The target was a bacterial DUF4258 domain-containing protein.

Target sequence: MNYDTIRQCVQGCRFTDHARREMETEPLGRISVDEILGVLDSGGIIEEYPDDGPYPSCLIFGRTQEGRPLHVVCAPVVDEGRLIIITVYQPDPARWEADWRRRKVR

Starting antibody Fv (chains numbered sequentially, with H: marking heavy, L: light and no prefix the target): VH: EVQLVQSGAEVKKPGASVKVSCKASGYTFTDRAMHWVRQAPGQGLEWIGYINLRKGRITYRRKFQGRVTMTADTSTSTVYMELSSLRSEDTAVYYCARARSKTNPFSPFDYWGQGTLVTVSS VL: DVQVTQSPSSLSASVGDRVTITCRSSQSLDYFDFIDLLSWYLHKPGKAPQLLIYEASKRASGVPDRFSGSGSGTDFTLTISSLQPEDFATYYCQQTKSEPLTFGQGTKVEIK

Predicted complex (target, then binder):
Amino acid sequence: MNYDTIRQCVQGCRFTDHARREMETEPLGRISVDEILGVLDSGGIIEEYPDDGPYPSCLIFGRTQEGRPLHVVCAPVVDEGRLIIITVYQPDPARWEADWRRRKVR
Amino acid sequence: EVQLVQSGAEVKKPGASVKVSCKASGYTFTDRAMHWVRQAPGQGLEWIGYINLRKGRITYRRKFQGRVTMTADTSTSTVYMELSSLRSEDTAVYYCARARSKTNPFSPFDYWGQGTLVTVSS
Amino acid sequence: DVQVTQSPSSLSASVGDRVTITCRSSQSLDYFDFIDLLSWYLHKPGKAPQLLIYEASKRASGVPDRFSGSGSGTDFTLTISSLQPEDFATYYCQQTKSEPLTFGQGTKVEIK
């Protein structure tokens, strides 16, 4: 999955009900649409889920302008020009290495 | 082969608690959310809540908040659901069910446990 | 909460019959104009439920072609084109768009 594909679809960005709930209830502070759009603009793909349905999805890491680390799970639907935001969260330091890209080994 | 194997049937008195286990095998345990669903005699299926093993987040249906606790033990690939302050209307078959998607915990449930009958009687 | 209501509550049918079950949602289950978050399950007494259809119309792995789903928005249909002996069961629809996840009350398909 090419990051240019993500950028092509960002204008058609749409949020699942789950993503909206996660944004409102994030323990480390509510996550705004502007924060997510900034992460999508400047971030990078750190995991891919090619077998996820109905569309392949990926995990994006980036930082907001305030330096906040965010993980965004999304699925680009190129034929529709849409980016589905499946979930979003601030990564838990108990589960992620300090770079927020690698999962901690148990 | 994906399998969800639940603990055996239980008989409880009103006011007691029950803890049902669900042991997963055949996939990476922490990759998928696990849901709990029950069916009382003569009734349909009722969603109780889920545990998101990727994020460590738990959500309970409002009806059960305060009475239900879900936990997981990654070393044994086992999810637990504990229901307290049992009443006769809690008599049901309790199922664990795996969300199909790695990323969306509200995806369809592709694998289910065999069910655990919990009977609450005086 | 999003309610899903099935019709009929029960039906009697013979092997070979075409069976149609409907599910109506209190809110649109349309997911961004191209996906409907409605699933169908088959449930036999003493067994775990089995996923038949997801996203309104997609058959789960290993589900025979005689099962089909259709509909969108608030109105959905499960069709069994030619009922087989193993199809006598209770069928449930489920919405997964919004918390709490909710099931229809079930449709029992009985042998005539």
């Amino acid at each position: 999955m090419n990051y240019d594909t993500i950028r092509q679809c960002v204008q058609g960005c749409r949020f699942t009900d789950h993503a909206r709930r996660e944004m409102e209830t994030e323990p480390l502070g509510r996550i705004s649409v502007d924060e997510i759009l900034g992460v999508l603009d400047s971030g990078g793909i750190i995991e891919e889920y090619p077998d996820d349905g109905p569309y392949p999805s990926c995990l994006i890491f980036g930082r907001t302008q305030e330096g906040r680390p965010l993980h965004v799970v999304c699925a680009p639907v190129v034929d529709e020009g849409r980016l589905i935001i499946i979930t979003v969260y601030q990564p838990d330091p108990a589960r992620w290495e300090a770079d927020w890209r690698r999962r901690k080994v148990r | 082969e994906v399998q969800l194997v639940q603990s055996g049937a239980e008989v409880k008195k009103p006011g007691a608690s029950v803890k049902v286990s669900c042991k997963a095998s055949g996939y990476t345990f922490t990759d998928r959310a696990m849901h709990w669903v029950r069916q009382a005699p003569g009734q349909g299926l009722e969603w109780i809540g889920y545990i998101n093993l990727r994020k460590g987040r738990i959500t309970y249906r409002r009806k059960f908040q305060g009475r239900v606790t879900m936990t997981a033990d990654t070393s044994t690939s086992t999810v637990y659901m504990e229901l307290s302050s049992l009443r006769s209307e809690d008599t049901a078959v309790y199922y664990c069910a795996r969300a199909r998607s790695k990323t969306n915990p509200f995806s369809p449930f592709d694998y289910w446990g065999q069910g655990t009958l919990v009977t609450v009687s005086s | 909460d999003v309610q899903v209501t099935q019709s009929p509550s029960s039906l009697s049918a013979s092997v070979g019959d075409r069976v149609t079950i409907t599910c109506r949602s209190s809110q649109s289950l349309d997911y961004f104009d191209f996906i409907d978050l409605l699933s169908w399950y088959l449930h036999k007494p003493g067994k775990a439920p089995q996923l038949l259809i997801y996203e309104a119309s997609k058959r789960a792995s290993g589900v025979p072609d005689r099962f089909s789903g259709s509909g969108s928005g608030t109105d959905f249909t499960l069709t069994i084109s030619s009922l087989q002996p193993e199809d006598f069961a209770t069928y449930y629809c489920q919405q997964t768009k919004s918390e709490p996840l909710t099931f229809g009350q079930g449709t029992k398909v009985e042998i005539k």

All structures and effects on binding were computed from models of the complex, and none was measured.

The first design made the mutation L:Phe34→Leu in CDR-L1, where the phenylalanine lay against target Tyr55, Val77 and Arg82. When it was modeled, the complex was greatly stabilized, and this design became the parent sequence, the basis for further mutation and comparison. Leucine kept Tyr55 and Val77 and traded Arg82 for Glu80. Elsewhere, L:Tyr31 reached Pro54, and H:Arg57 exchanged its Glu26 salt bridge for a hydrogen bond to Thr25. The smaller hydrophobic side chain may have let the loop settle better in this sequence context.

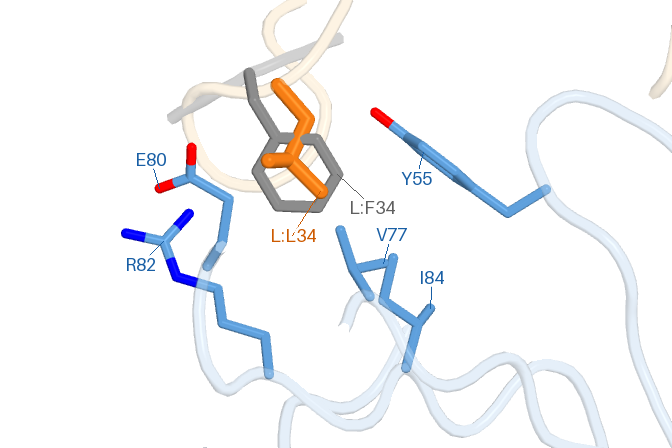
L:Phe34→Leu, with the old side chain in gray, the new one in orange and target Tyr55, Val77, Glu80 and Arg82 in blue. The close-ups each come from a single predicted structure, whose polar contacts are dashed; the discussion ignores those that don't recur across predictions.

H:Lys55→Ile, in CDR-H2, replaced a lysine that formed a salt bridge with Glu22, hydrogen-bonded to Thr87 and rested on Tyr89. In a word, the prediction was better, and by a wide margin, so this became the parent sequence. Isoleucine retained only the Tyr89 contact, while H:Arg57 regained Glu26 and packed against Pro27. A nonpolar group probably suited the tyrosine ring, and the lysine's polar bonds may not have repaid the cost of stripping water from its charge.

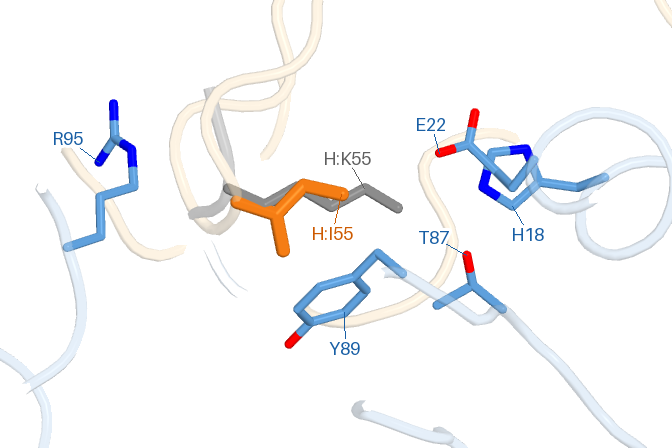
H:Lys55→Ile beside target Glu22, Thr87 and Tyr89.

L:Phe32→Leu changed a CDR-L1 residue whose ring covered Arg14, Phe15, Thr16 and Ile84 and whose backbone hydrogen-bonded to Arg82. Predicted binding went down against the parent sequence, which was kept. Leucine preserved the backbone bond but packed only against Arg14. New hydrogen bonds from L:Tyr31 to the target backbone apparently could not replace the broad contact of the ring.

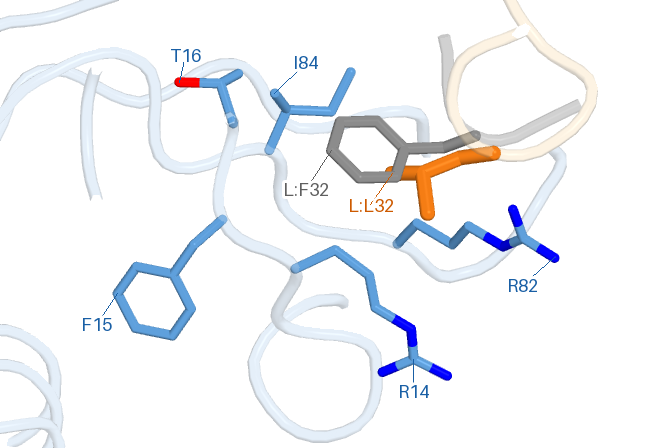
L:Phe32→Leu with target Arg14, Phe15, Thr16, Arg82 and Ile84.

H:Thr103→Phe/L:Leu34→Asn/L:Ile35→Lys altered CDR-H3 and CDR-L1 together. The threonine had touched Tyr49 and Val73 and hydrogen-bonded to Asp52, the leucine had met Tyr55, Val77 and Glu80, and the isoleucine had sat on Pro54. In the model, this variant looked like a worse binder than the parent sequence and was dropped. H:Phe103 extended to Thr87 and Tyr89 but lacked the side-chain bond to Asp52, L:Lys35 lay along Pro54 and Tyr55, and L:Asn34 had no lasting contact. Lost hydrophobic packing at L:34 was a plausible cause, though the mutations were not tested separately.

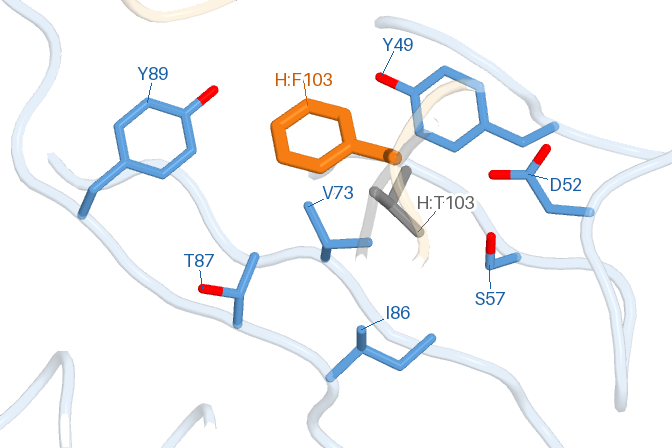
H:Thr103→Phe among target Tyr49, Asp52, Val73, Thr87 and Tyr89.

L:Phe32→His/L:Ile35→Glu/L:Ser98→Pro changed the ring covering Arg14 through Thr16 and Ile84, the isoleucine on Pro54, and a CDR-L3 serine hydrogen-bonded to Asp17. The thing to know about this combination is that it greatly weakened the predicted interaction, so it was not kept. Histidine held only Arg14 and lost the backbone bond to Arg82, glutamate stayed on Pro54, and proline scarcely reached Asp17. Losses of packing and hydrogen bonding probably added up, with no single mutation clearly responsible.

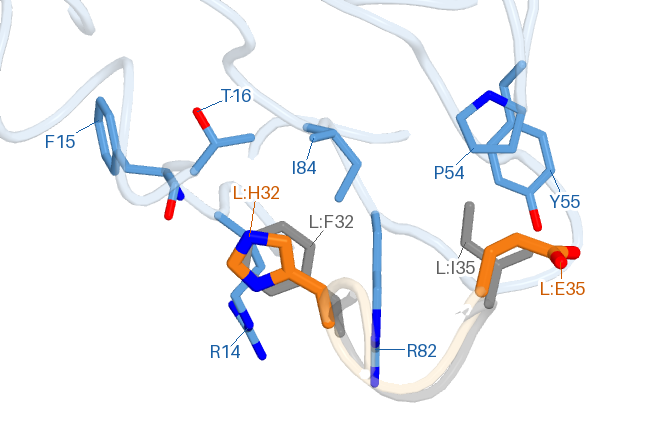
L:Phe32→His/L:Ile35→Glu near target Arg14, Phe15, Thr16, Pro54 and Ile84.

H:Arg57→Leu, in CDR-H2, replaced an arginine that formed salt bridges with Glu22 and Glu26 and leaned on Pro27. When it was modeled, the complex was destabilized, and the parent sequence stood. Leucine only grazed Glu22, Thr87 and Tyr89, and H:Phe106 came away from His18. Although CDR-H3 gained hydrogen bonds, leaving the acidic patch without a positive partner likely cost more.

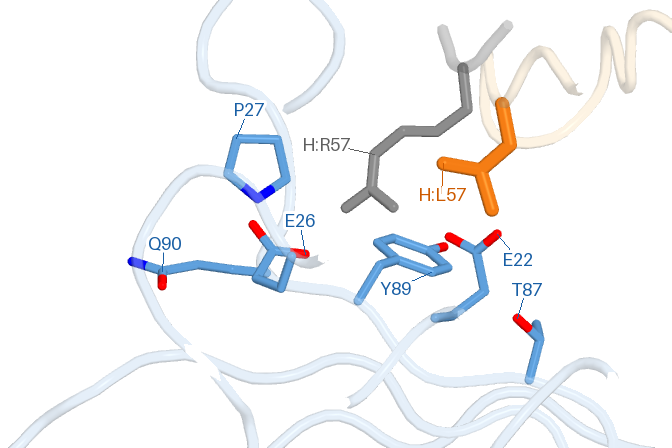
H:Arg57→Leu with target Glu22, Glu26, Pro27, Thr87 and Tyr89.

L:Phe32→Gln put a flexible amide in place of the ring that spanned Arg14, Phe15, Thr16 and Ile84. The computed result, in a word, was worse, and the phenylalanine stayed. Glutamine kept the Arg14 and Arg82 contacts and hydrogen-bonded to the backbone of Phe15, but gave up the rest of the packing. This largely strand-built surface seemed to favor a broad nonpolar face over an added polar bond.

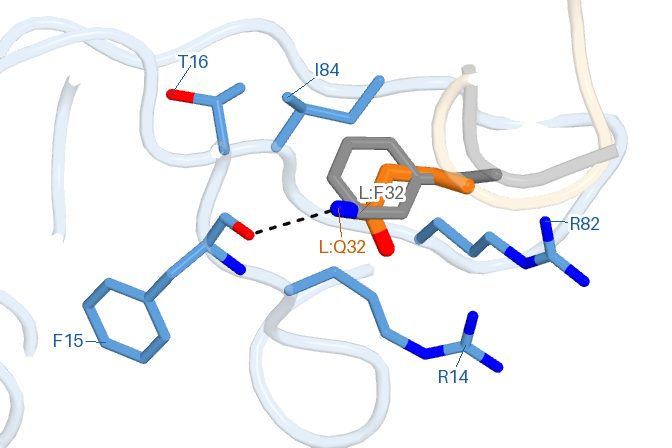
L:Phe32→Gln beside target Arg14, Phe15, Thr16, Arg82 and Ile84.

H:Leu53→Ile changed a CDR-H2 residue that hydrogen-bonded to Arg95 through its backbone. Predicted binding was flat against the parent sequence, which was retained. Isoleucine made only marginal contact with Arg95, suggesting that neither the bond nor the branching of this side chain mattered much.

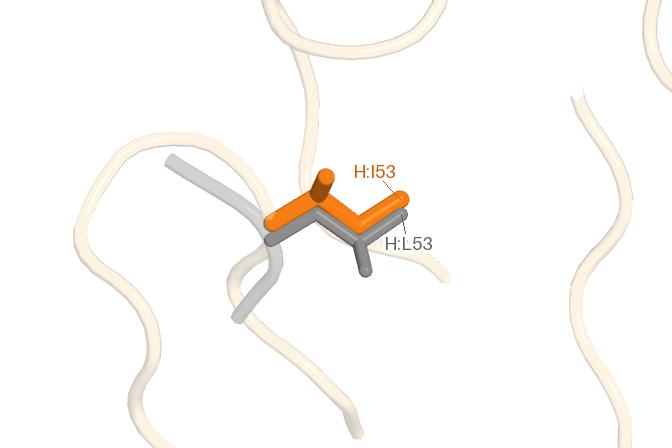
H:Leu53→Ile, with no target residue near enough to be drawn.

H:Arg57→Tyr exchanged the arginine at Glu22, Glu26 and Pro27 for a neutral aromatic residue. The modeled variant looked like a poorer binder than the parent sequence and was set aside. Tyrosine still lay against Pro27 but could form no salt bridge. Together with the leucine result, this pointed to charge, more than bulk, as what the position needed.

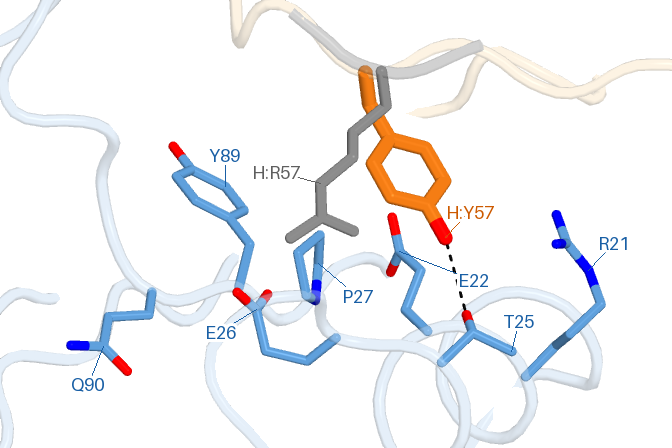
H:Arg57→Tyr near target Glu22, Thr25, Glu26 and Pro27.

H:Arg100→Asn, in CDR-H3, replaced an arginine that only brushed Asp52 and Gly53. The mutation left the predicted interaction essentially alone and was not carried forward. Asparagine likewise hardly reached Asp52, so the arginine's charge had probably contributed little from the edge of the interface.

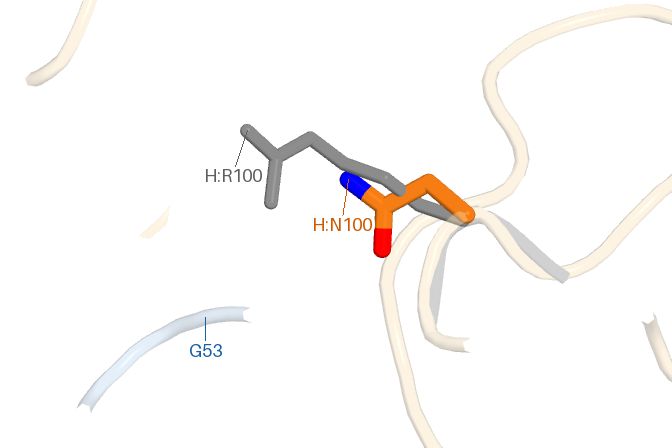
H:Arg100→Asn beside target Gly53.

H:Arg54→Glu reversed the charge of a CDR-H2 residue that hydrogen-bonded to Tyr49 and sat near the target's positively charged Arg103. When it was modeled, the stability of the complex was about the same, and the parent sequence remained. Glutamate formed a salt bridge with Arg103, but lost the Tyr49 bond and lay close to Glu47. With target charges of opposite sign nearby, the swap likely traded one repulsion for another.

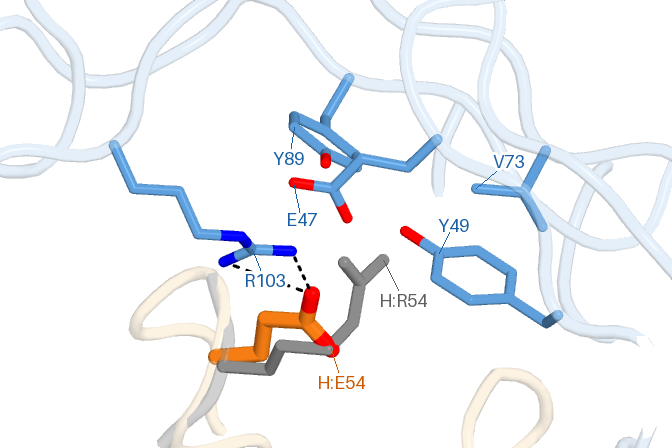
H:Arg54→Glu among target Glu47, Tyr49 and Arg103.

L:Glu55→Asp shortened a CDR-L2 side chain that rested on Pro54. The prediction could be summed up as neutral, and the glutamate was kept. Aspartate almost lost touch with Pro54, which suggested that this contact was a minor one.

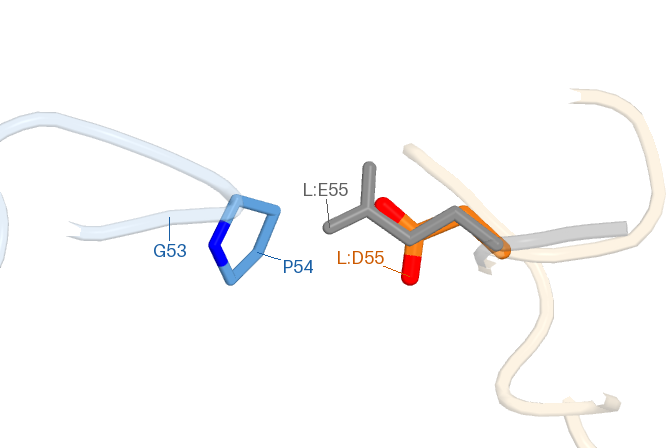
L:Glu55→Asp with target Gly53 and Pro54.

H:Thr103→Pro/L:Tyr31→Glu/L:Leu34→Phe changed the threonine at Tyr49, Asp52 and Val73, a CDR-L1 tyrosine on Thr16, Pro54 and Ile84, and the leucine on Tyr55, Val77 and Glu80. Computed binding was level with the parent sequence, and none of the mutations was adopted. Proline replaced hydrogen bonding to Asp52 with packing, glutamate touched Thr16 near the like-charged Asp17, and phenylalanine now met Pro54, Tyr55 and Ile84. The contacts did not clearly explain why restoring L:Phe34 carried no net penalty, although its different placement or the accompanying mutations may have compensated.

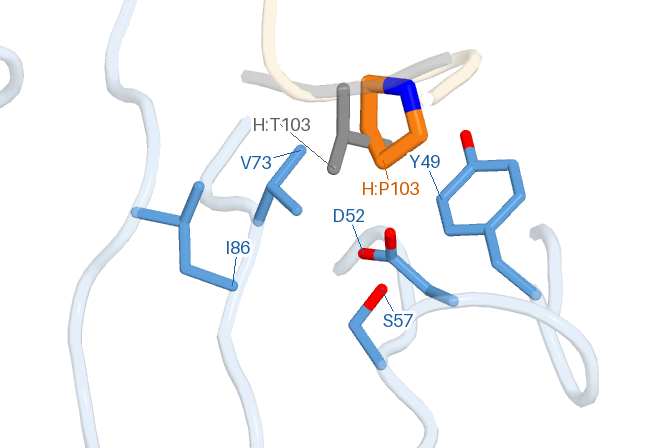
H:Thr103→Pro among target Tyr49, Asp52, Ser57, Val73 and Ile86.

L:Tyr31→Ser put a small polar residue in place of the ring contacting Thr16, Pro54 and Ile84. In the model, the variant looked like neither a better nor a worse binder than the parent sequence, which stayed in place. Serine made no persistent contact, while L:Leu34 picked up Ile84. The tyrosine seemed dispensable, perhaps because its neighbor covered part of the same surface.

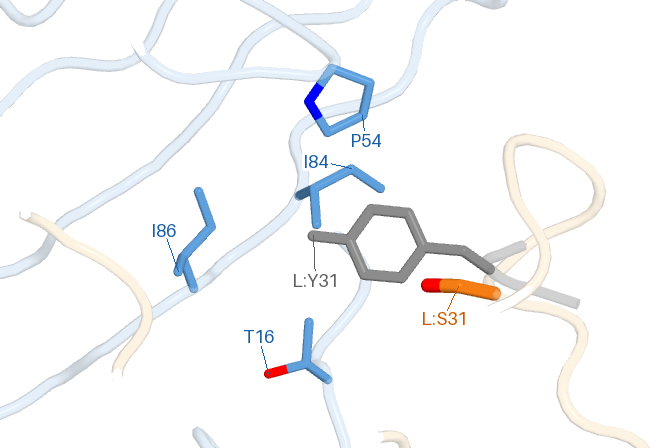
L:Tyr31→Ser near target Thr16, Pro54, Ile84 and Ile86.

H:Lys102→Gln/L:Glu55→His/L:Glu99→Ile involved a CDR-H3 lysine whose backbone bonded to Asp52, the CDR-L2 glutamate on Pro54, and a CDR-L3 glutamate that packed and formed a salt bridge with Arg21. The main point was that the predicted interaction hardly changed in strength, so the parent sequence was kept. Glutamine preserved the backbone bond, histidine stayed on Pro54, and isoleucine lay against Arg21 without the charge pairing. L:Ser98 also lost its bond to Asp17. Either the lost polar contacts were worth little, or new CDR-H3 packing on Asp17, His18 and Asp52 offset them.

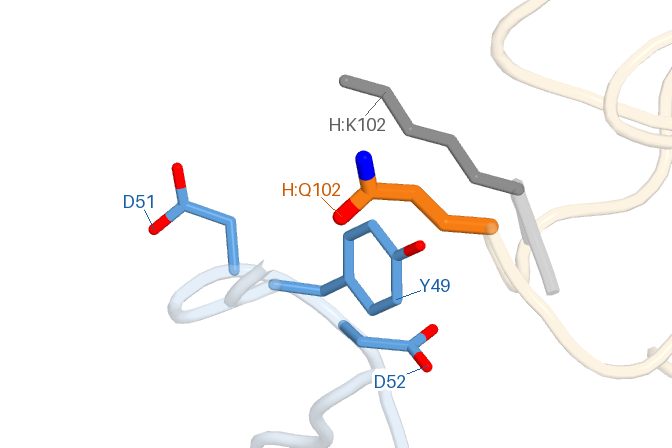
H:Lys102→Gln beside target Tyr49, Asp51 and Asp52.

H:Arg57→Lys placed a different basic side chain where arginine had engaged Glu22, Glu26 and Pro27. When it was modeled, the complex was about as stable as before, and arginine was retained. Lysine kept the salt bridge to Glu22 and hydrogen-bonded to Thr25. This supported the inference that a positive charge near Glu22 mattered more than the exact contacts with Glu26 and Pro27.

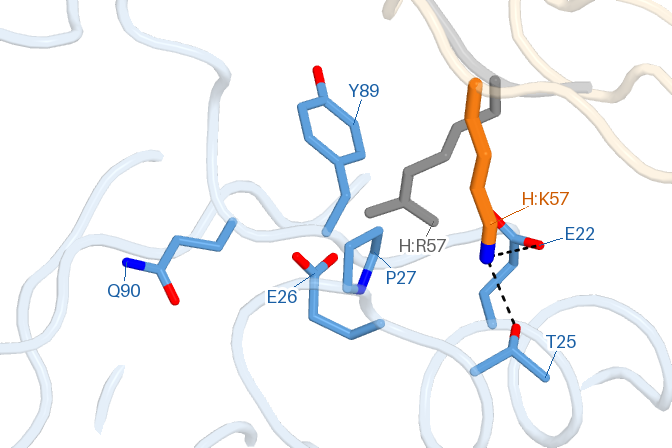
H:Arg57→Lys with target Glu22, Thr25, Glu26 and Pro27.

H:Arg100→Lys/L:Tyr31→Glu/L:Ile35→Val changed the arginine skirting Asp52 and Gly53, the tyrosine on Thr16, Pro54 and Ile84, and the isoleucine on Pro54. In a word, predicted binding was better, and this design became the parent sequence. L:Glu31 packed against Tyr55 and hydrogen-bonded to it, valine held Pro54, lysine remained peripheral, and H:Asn104 gained contact with His18. The bond to Tyr55 may have helped, but no mutation could be credited alone, and the same glutamate had sat near Asp17 in an earlier, neutral combination.

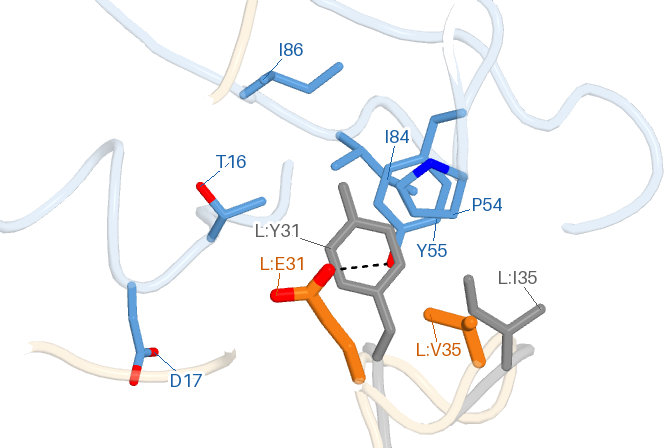
L:Tyr31→Glu/L:Ile35→Val near target Thr16, Asp17, Pro54, Tyr55 and Ile84.

L:Asp33→Tyr replaced a CDR-L1 aspartate that made only glancing contact with Arg82. The modeled variant looked like neither a stronger nor a weaker binder than the parent sequence and was not adopted. Tyrosine engaged Arg82 just as faintly, probably because this position offered little target surface even to a larger side chain.

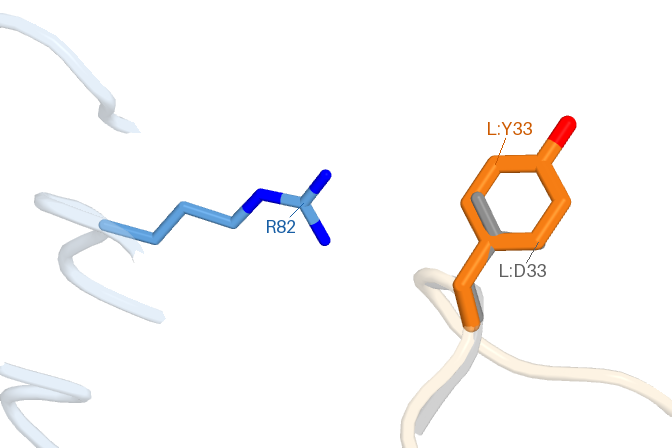
L:Asp33→Tyr beside target Arg82.

The best design overall carried H:Lys55→Ile/H:Arg100→Lys/L:Tyr31→Glu/L:Phe34→Leu/L:Ile35→Val. It was predicted to bind far better than the starting Fv, and its interface was modeled with confidence.

Final sequence: VH: EVQLVQSGAEVKKPGASVKVSCKASGYTFTDRAMHWVRQAPGQGLEWIGYINLRIGRITYRRKFQGRVTMTADTSTSTVYMELSSLRSEDTAVYYCARAKSKTNPFSPFDYWGQGTLVTVSS VL: DVQVTQSPSSLSASVGDRVTITCRSSQSLDEFDLVDLLSWYLHKPGKAPQLLIYEASKRASGVPDRFSGSGSGTDFTLTISSLQPEDFATYYCQQTKSEPLTFGQGTKVEIK

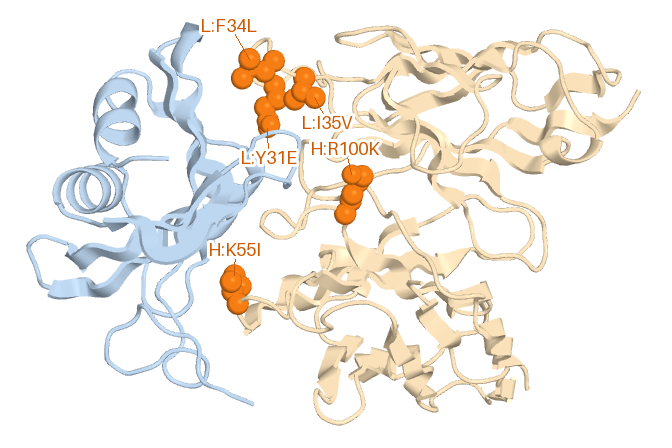
The whole final complex, with the target in pale blue, the binder in pale orange and the side chains that differ from the start as orange spheres.

Taken together, the predictions favored a binder that combined fitted hydrophobic packing with a well-placed positive charge. The large gains came from medium-sized aliphatic side chains: leucine at L:34 against Tyr55 and Val77, and isoleucine at H:55 against Tyr89. Phenylalanine was preferred at L:32, where it covered Arg14 through Thr16 and Ile84, and either arginine or lysine served at H:57, facing Glu22. Glutamate at L:31, valine at L:35 and lysine at H:100 were favored as a set.

In the final model, CDR-H3 held Asp52 through hydrogen bonds from H:Ser101, H:Lys102 and H:Thr103, and covered His18 with H:Asn104, H:Pro105 and H:Phe106, though none of these residues was mutated alone. The substitutions tried at H:53, H:54, L:33 and L:55 made little difference. The predictions argued against an uncharged residue at H:57, a smaller or more polar one at L:32 and a return to lysine at H:55. They also disfavored phenylalanine at L:34 in the starting context and, less certainly, a polar residue there.